User: How can a small helical binder grip a surface where oily side chains lie among many acidic ones? The target is a bacterial 4-carboxymuconolactone decarboxylase.

Target sequence: MAYDADEKTLTAGMQVVEKLGLLAKANPALSDDLRMHTVTALFGTIWTREGLELQERSLITLASLISLNREHELRLHFRGARNLGISKAKIEEVILHLAHYSGWPTAVTANTVLTEVWDEMDGES

Starting binder: MSEKEQIRNRYKLFRRVAKRGPFSPETVREVAEIFLRMLEERGDDDEAVAEAREFLEEVEREQ

Predicted starting complex, target first:
Amino acid sequence: MAYDADEKTLTAGMQVVEKLGLLAKANPALSDDLRMHTVTALFGTIWTREGLELQERSLITLASLISLNREHELRLHFRGARNLGISKAKIEEVILHLAHYSGWPTAVTANTVLTEVWDEMDGES
Amino acid sequence: MSEKEQIRNRYKLFRRVAKRGPFSPETVREVAEIFLRMLEERGDDDEAVAEAREFLEEVEREQ
Repeated sequence: MAYDADEKTLTAGMQVVEKLGLLAKANPALSDDLRMHTVTALFGTIWTREGLELQERSLITLASLISLNREHELRLHFRGARNLGISKAKIEEVILHLAHYSGWPTAVTANTVLTEVWDEMDGES
Repeated sequence: MSEKEQIRNRYKLFRRVAKRGPFSPETVREVAEIFLRMLEERGDDDEAVAEAREFLEEVEREQ
């Protein structure tokens, strides 16, 4: 049984997509296989596990993307975090924390991207 | 099972999941577009492609 082979997995993955709102802003250059694996394998089987809540998984994802300086994916997941109800202030605490573990320039970049994403989303309201 | 058959089966599964809901039209449209491209490129089943196009048009009309 593959990651995307059954109805339960696809349903769960689409529910996570709905909550995060990521597909509308996804990079159009991604292959359809990678997109489908994201929906089914990642969102349908990992993000749905009981061991961590959606917001906790979002914060962990942000920490990884910030520390690896993956700005495109970080923009998407800042939007996802906001859609899950994570406050800007809480994300700013994550960034400040990571300045001391992943480096100050990394934190400056992340905060710049956070501000840009929040301004963009505020403009969409 | 062949790649073509796998894509068709996944699309049928997606159709059932989408109809059962509740999903926003935006979410349904975006996943439907992925399947349409996969069917066009690798499925080579003209009937399945036509069904996928019609479904996507229906979703777009409901937005």

Advisor: It has to cover nonpolar groups without stranding charges away from water. At the start, binder helix 1 lies along target Glu7, Leu10 and Met14, a loop meets target Glu18, and helix 2 crosses target Asp32, Asp33 and Met36. All structures and outcomes here are computed, not measured. Each round makes substitutions in the incumbent, the best binder so far.

User: Would Ser24 to Lys with Glu26 to Tyr be worth keeping?

Advisor: No, predicted binding declines. Ser24, in the loop, hydrogen bonds to target Glu18 through both backbone and side chain, while Glu26 in helix 2 only grazes target Ala24. The variant has no reliable pose, so the lost serine hydroxyl is only a suspect.

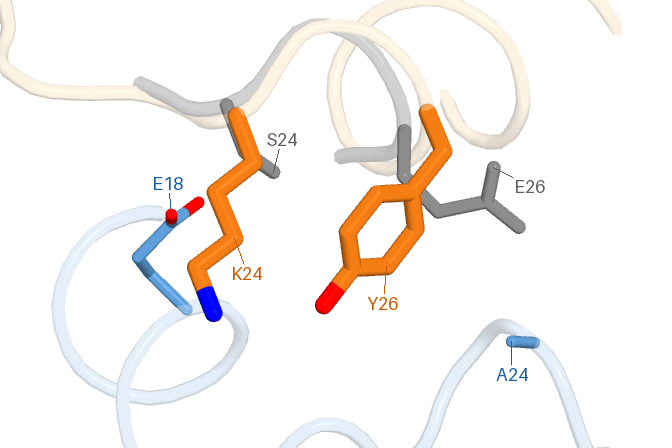
Ser24 to Lys and Glu26 to Tyr, overlaid on the earlier pose by target Glu18 and Ala24, with old side chains gray, new ones orange and target residues blue. Throughout, dashed lines are the polar contacts of just the one model drawn; a bond that most other predictions lack is treated as absent in the text.

User: Is Arg10 to Lys an upgrade or a downgrade?

Advisor: Neither, the prediction is a sideways move. Both long, positive side chains lack a steady target contact from this helix 1 position. Binder Val31 picks up target Met14, but the starting design stays.

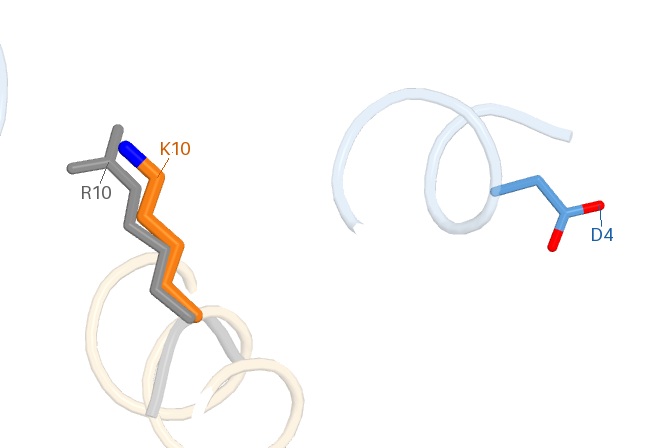
Arg10 to Lys, shown with target Asp4.

User: Should Arg10 to Met with Val17 to Ile bind worse than the incumbent?

Advisor: No, it is predicted to bind far better, and becomes the incumbent. Met10 nestles against target Tyr3, Ala5, Met36 and Thr40. Further along helix 1, Ile17 keeps valine's contacts with target Glu7, Leu10 and Thr11, and adds Met14. Binder Glu3, Gln6 and Ile7 also meet target Tyr3. Burying more nonpolar surface probably explains the gain, which belongs to the pair.

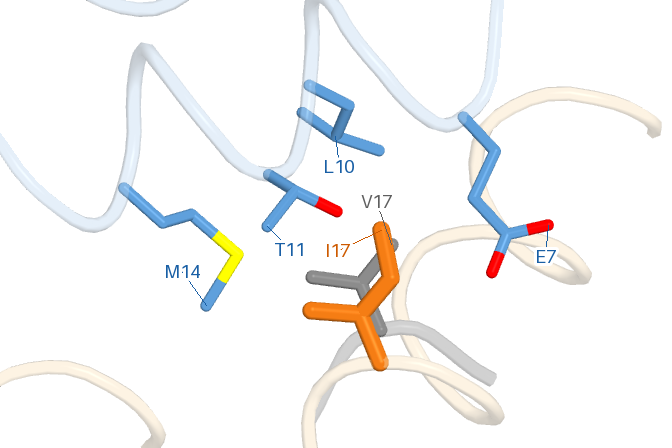
Val17 to Ile among target Glu7, Leu10, Thr11 and Met14.

User: True or false: Gln6 to Arg with Phe35 to Tyr would outperform the incumbent.

Advisor: False, it is expected to underperform. In helix 1, Arg6 trades glutamine's packing on target Tyr3 for a salt bridge to Asp4. In helix 2, Tyr35 touches target Met36 as phenylalanine does. Binder Met10 loses that methionine and Arg16 loses its bridge to target Glu7, which may outweigh the gains.

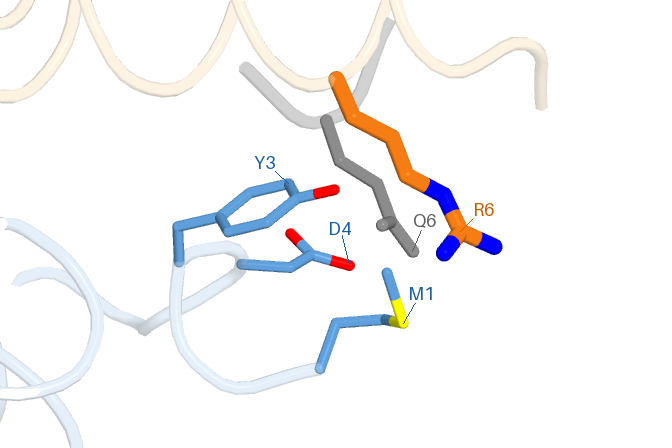
Gln6 to Arg near target Met1, Tyr3 and Asp4.

User: Would adopting Ile17 to Leu and Met38 to Glu help?

Advisor: No, computed binding falls sharply, and the binder docks differently. Leu17 leaves isoleucine's patch for target Met36. Met38, in helix 2, covers target Tyr3, Asp32 and Met36, whereas Glu38 ends up against target Leu23 and near the like charge of Glu18. A carboxylate plausibly cannot sit beside target Asp32, though leucine's different branching may matter too.

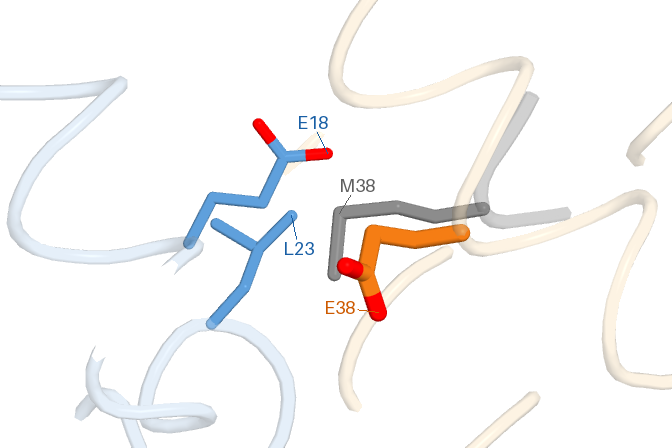
Met38 to Glu near target Glu18 and Leu23, with the old binder overlaid on the new pose.

User: Upgrade or downgrade: Ile17 to Arg with Arg20 to Tyr?

Advisor: A large predicted downgrade. Arg17 keeps only target Glu7, giving up Leu10, Thr11 and Met14. Tyr20 finds no steady partner where arginine forms a salt bridge to target Glu7. Helix 1 thus loses both nonpolar packing and a charge pair.

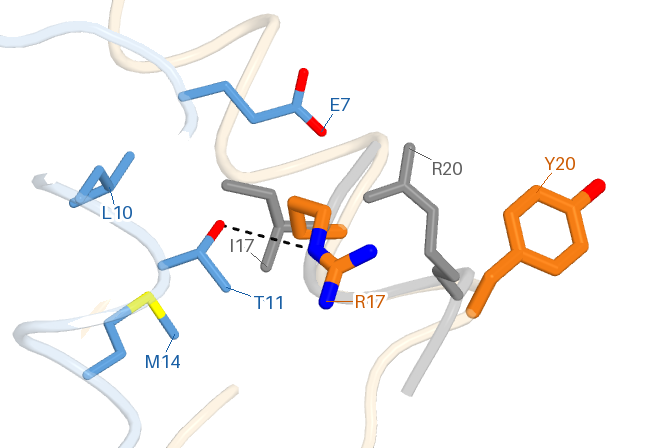
Ile17 to Arg and Arg20 to Tyr, with target Glu7, Leu10, Thr11 and Met14.

User: Should I expect weaker binding from Met10 to Glu with Met38 to Val?

Advisor: Yes, far weaker in the prediction, with no dependable pose. Both methionines reach target Tyr3 and Met36. Glutamate would bring charge to that nonpolar patch, and valine may be too short to reach it, but their effects cannot be separated.

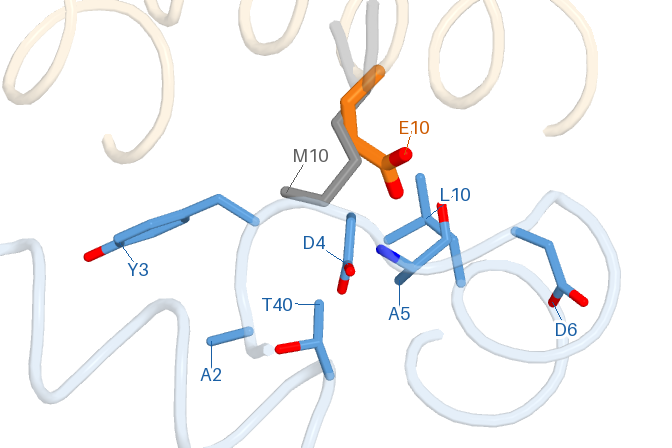
Met10 to Glu, overlaid on the earlier pose near target Tyr3, Ala5, Leu10 and Thr40.

User: True or false: Ile7 to Val with Ser24 to Leu would beat the incumbent.

Advisor: False, it is modelled as far worse. The pose shifts, and Val7 in helix 1 only brushes target Leu23, where isoleucine rests on Tyr3. Leu24 gives up serine's hydrogen bonds to target Glu18, and instead packs against Glu7 and bonds to it through the backbone. Either lost contact may help set the binder's register.

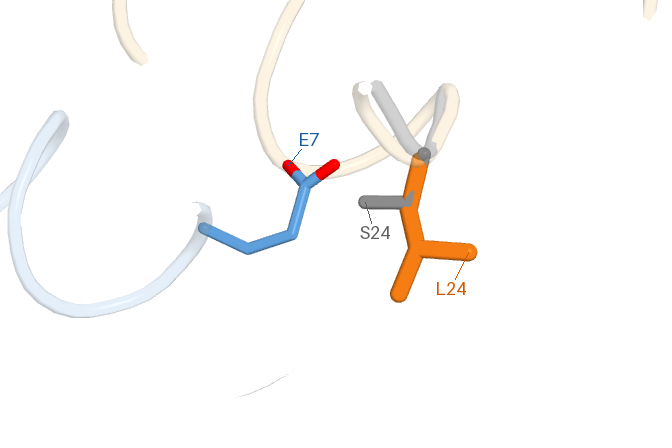
Ser24 to Leu by target Glu7, with the old binder overlaid on the new pose.

User: Is Arg42 to Tyr worth adopting?

Advisor: No, predicted binding drops steeply. Arg42, in helix 2, forms a salt bridge with target Asp33, which neutral tyrosine cannot do. That may be the cost here, but the variant's placement is too uncertain to tell.

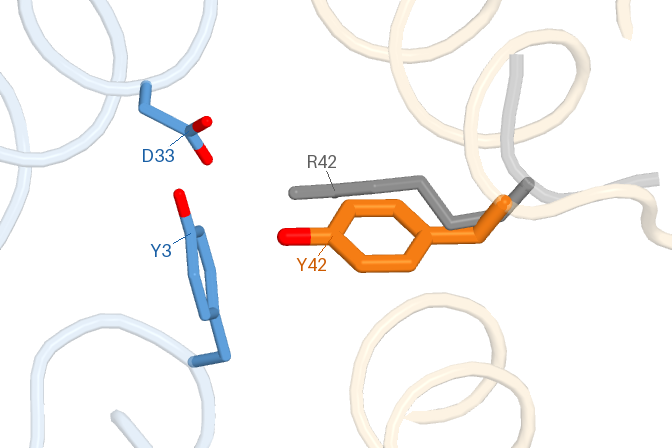
Arg42 to Tyr, overlaid on the earlier pose near target Tyr3 and Asp33.

User: Which way does Phe35 to His move binding?

Advisor: Far down, by the prediction, and no convincing pose emerges. Phe35 leans on target Met36. Histidine is smaller and more polar, so it may suit that methionine, or the binder's own core, less well.

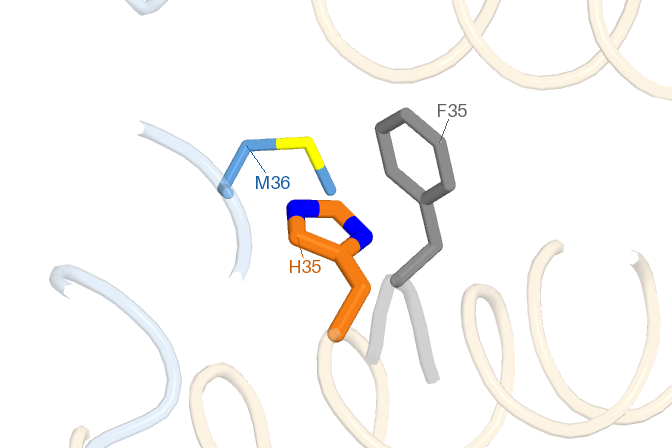
Phe35 to His, overlaid on the earlier pose beside target Met36.

User: Should Gln6 to Arg with Arg42 to Pro bind worse?

Advisor: Yes, it is expected to bind much worse. Arg6 keeps target Tyr3 and adds a salt bridge to Asp4, but Pro42 loses the bridge to target Asp33 and makes no lasting contact. Proline also lacks a backbone amide hydrogen and may disturb helix 2.

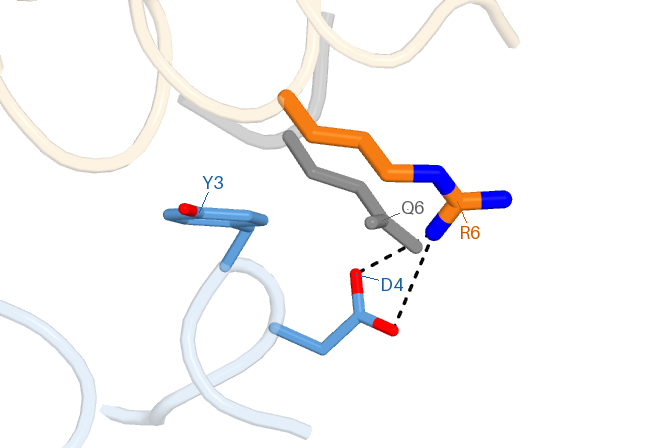
Gln6 to Arg beside target Tyr3 and Asp4.

User: True or false: Asn9 to Arg would outperform the incumbent.

Advisor: False, the two are predicted to roughly tie, so Asn9 stays. Asparagine has no steady partner from this helix 1 position, while arginine bridges to target Asp4. That pairing perhaps earns little more than it costs in displaced water.

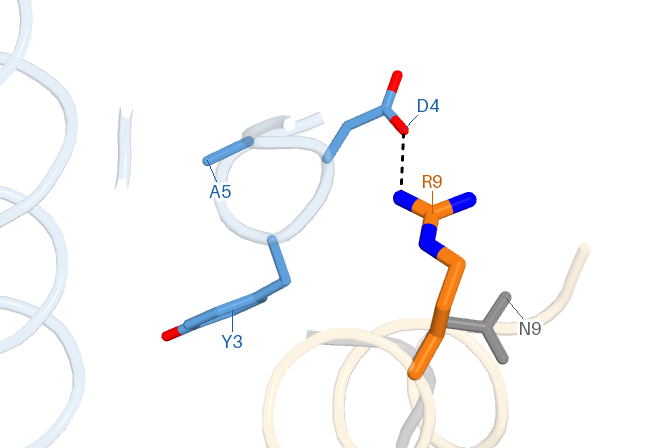
Asn9 to Arg near target Tyr3, Asp4 and Ala5.

User: Would Phe23 to Val with Arg42 to Tyr be worth keeping?

Advisor: Yes, predicted binding improves, and this becomes the incumbent. In the loop, Val23 keeps phenylalanine's contacts with target Met14 and Gln15 but drops Glu18. Binder Pro22 now touches target Thr11 and makes a backbone hydrogen bond to Gln15, and binder Thr27 reaches target Met14. Tyr42 hydrogen bonds to target Asp33 in place of the salt bridge. Since Tyr42 alone fares badly, the smaller loop residue may allow a seating that accommodates it.

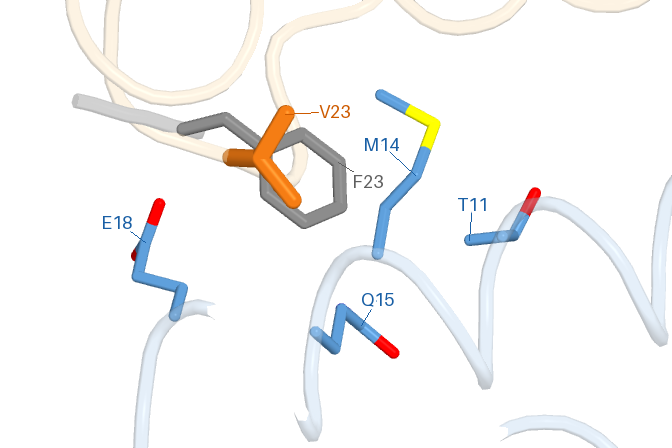
Phe23 to Val among target Thr11, Met14, Gln15 and Glu18.

User: Is Met10 to Ala with Arg37 to Ile an upgrade or a downgrade?

Advisor: A major downgrade in the model. Ala10 touches target Phe43 but gives up Tyr3 and Met36. In helix 2, Ile37 packs on target Arg35, avoiding arginine's like-charge encounter there but forfeiting its salt bridge to target Asp32. Either loss could be responsible.

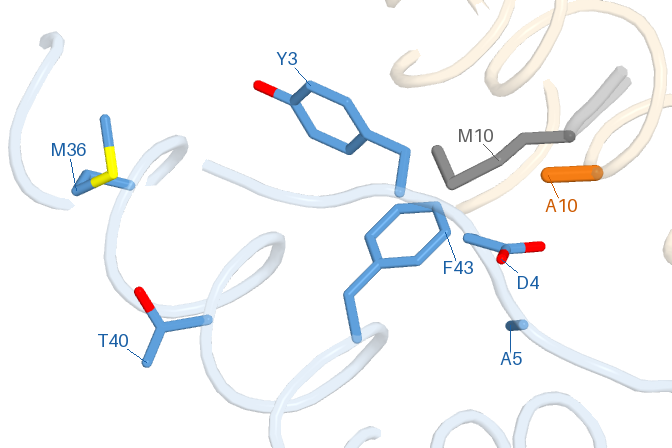
Met10 to Ala, with target Tyr3, Met36, Thr40 and Phe43.

User: Should Gln6 to Arg on its own bind worse than the incumbent?

Advisor: Yes, it is predicted to be worse. Arg6 moves from target Tyr3 to Asp4, this time with no salt bridge, and binder Met10's added contacts with target Asp4 and Leu10 do not compensate. Arginine here has also appeared in two losing pairs, once still touching Tyr3, so that lost contact may not be the whole reason.

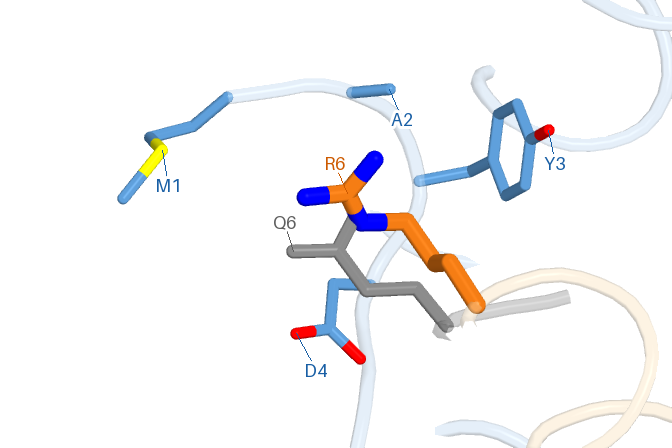
Gln6 to Arg by target Met1, Ala2, Tyr3 and Asp4.

User: True or false: Phe35 to Tyr with Leu39 to Val would come out ahead.

Advisor: False, it is computed to fall far behind, without a trustworthy pose. Tyr35 adds a hydroxyl to the ring that meets target Met36, and every more polar ring tried here belongs to a losing variant. Leu39 has no steady target contact, but valine could weaken helix 2.

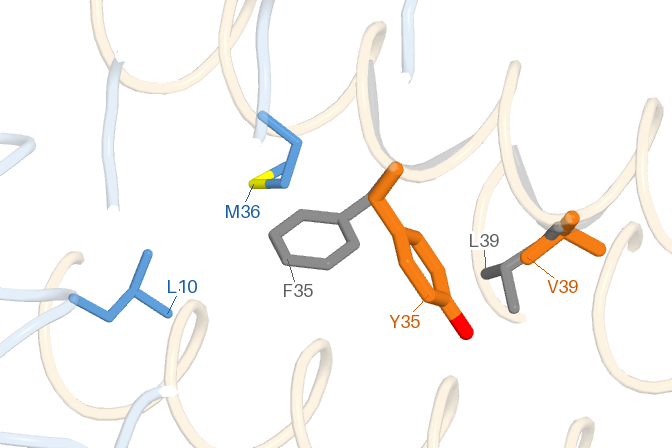
Phe35 to Tyr and Leu39 to Val, overlaid on the earlier pose near target Leu10 and Met36.

User: Would Met38 to Leu be worth adopting?

Advisor: Yes, modelled binding improves, making it the incumbent. Leu38 touches the same target residues as methionine: Tyr3, Asp32, Asp33 and Met36. Binder Tyr42 gains packing on target Asp33, while Pro22 loses its hydrogen bond and Ile34 loses target Asp32. The contacts do not clearly explain the gain, though leucine may fill the space with less flexibility to lose.

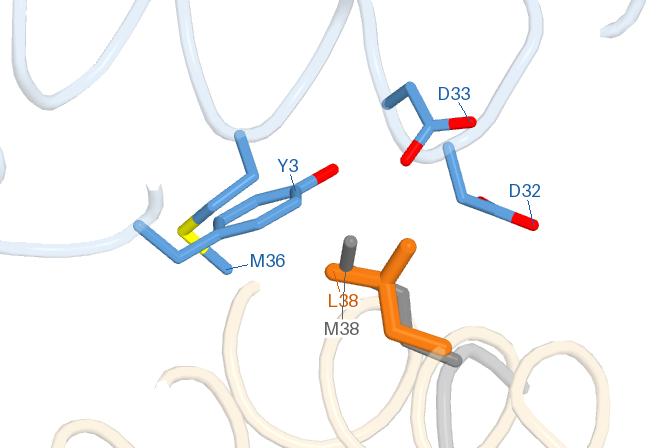
Met38 to Leu among target Tyr3, Asp32, Asp33 and Met36.

User: Upgrade or downgrade: Arg16 to Lys with Arg20 to Lys?

Advisor: Neither, predicted binding is about level, so the arginines stay. Both helix 1 lysines keep the salt bridges to target Glu7, although Lys20 lacks arginine's hydrogen bond to target Thr11. Positive charge seems to matter more than which residue supplies it.

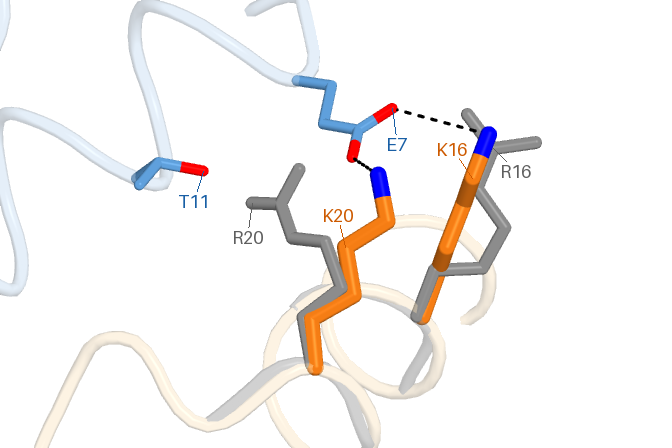
Arg16 to Lys and Arg20 to Lys beside target Glu7 and Thr11.

User: Which design is best overall, and what does this target want?

Advisor: The best carries Met10, Ile17, Val23, Leu38 and Tyr42. It is predicted to bind far better than the start, with a confidently modelled interface.

Final binder: MSEKEQIRNMYKLFRRIAKRGPVSPETVREVAEIFLRLLEEYGDDDEAVAEAREFLEEVEREQ

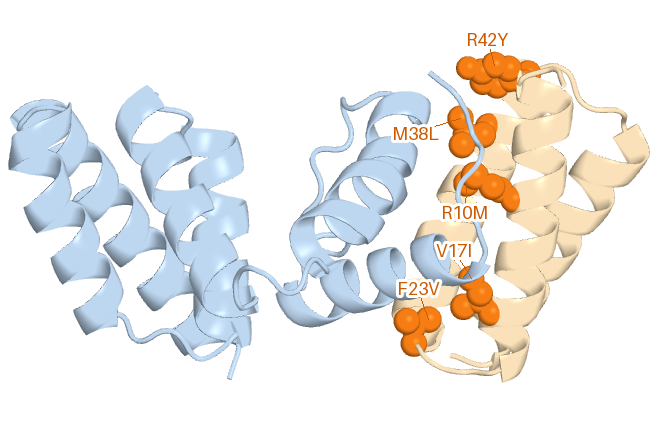
The final complex, with the target pale blue, the binder pale orange and side chains that differ from the start as orange spheres.

The predictions favor a nonpolar center: binder Met10 and Leu38 against target Tyr3 and Met36, Phe35 on target Met36, and Ile17 across target Leu10 and Met14. Around it, they favor positive side chains at binder positions 16 and 20 for target Glu7, Arg37 for target Asp32, Ser24 for target Glu18, and Gln6 and Ile7 on target Tyr3. Tyr42 at target Asp33 is favored only in company with Val23 in the loop.

They disfavor charged or shortened side chains in the center, more polar rings at binder position 35, bulky replacements for Ser24, proline at 42 and arginine at 6, though much of that evidence comes from paired substitutions. An extra salt bridge to target Asp4 brings no predicted gain.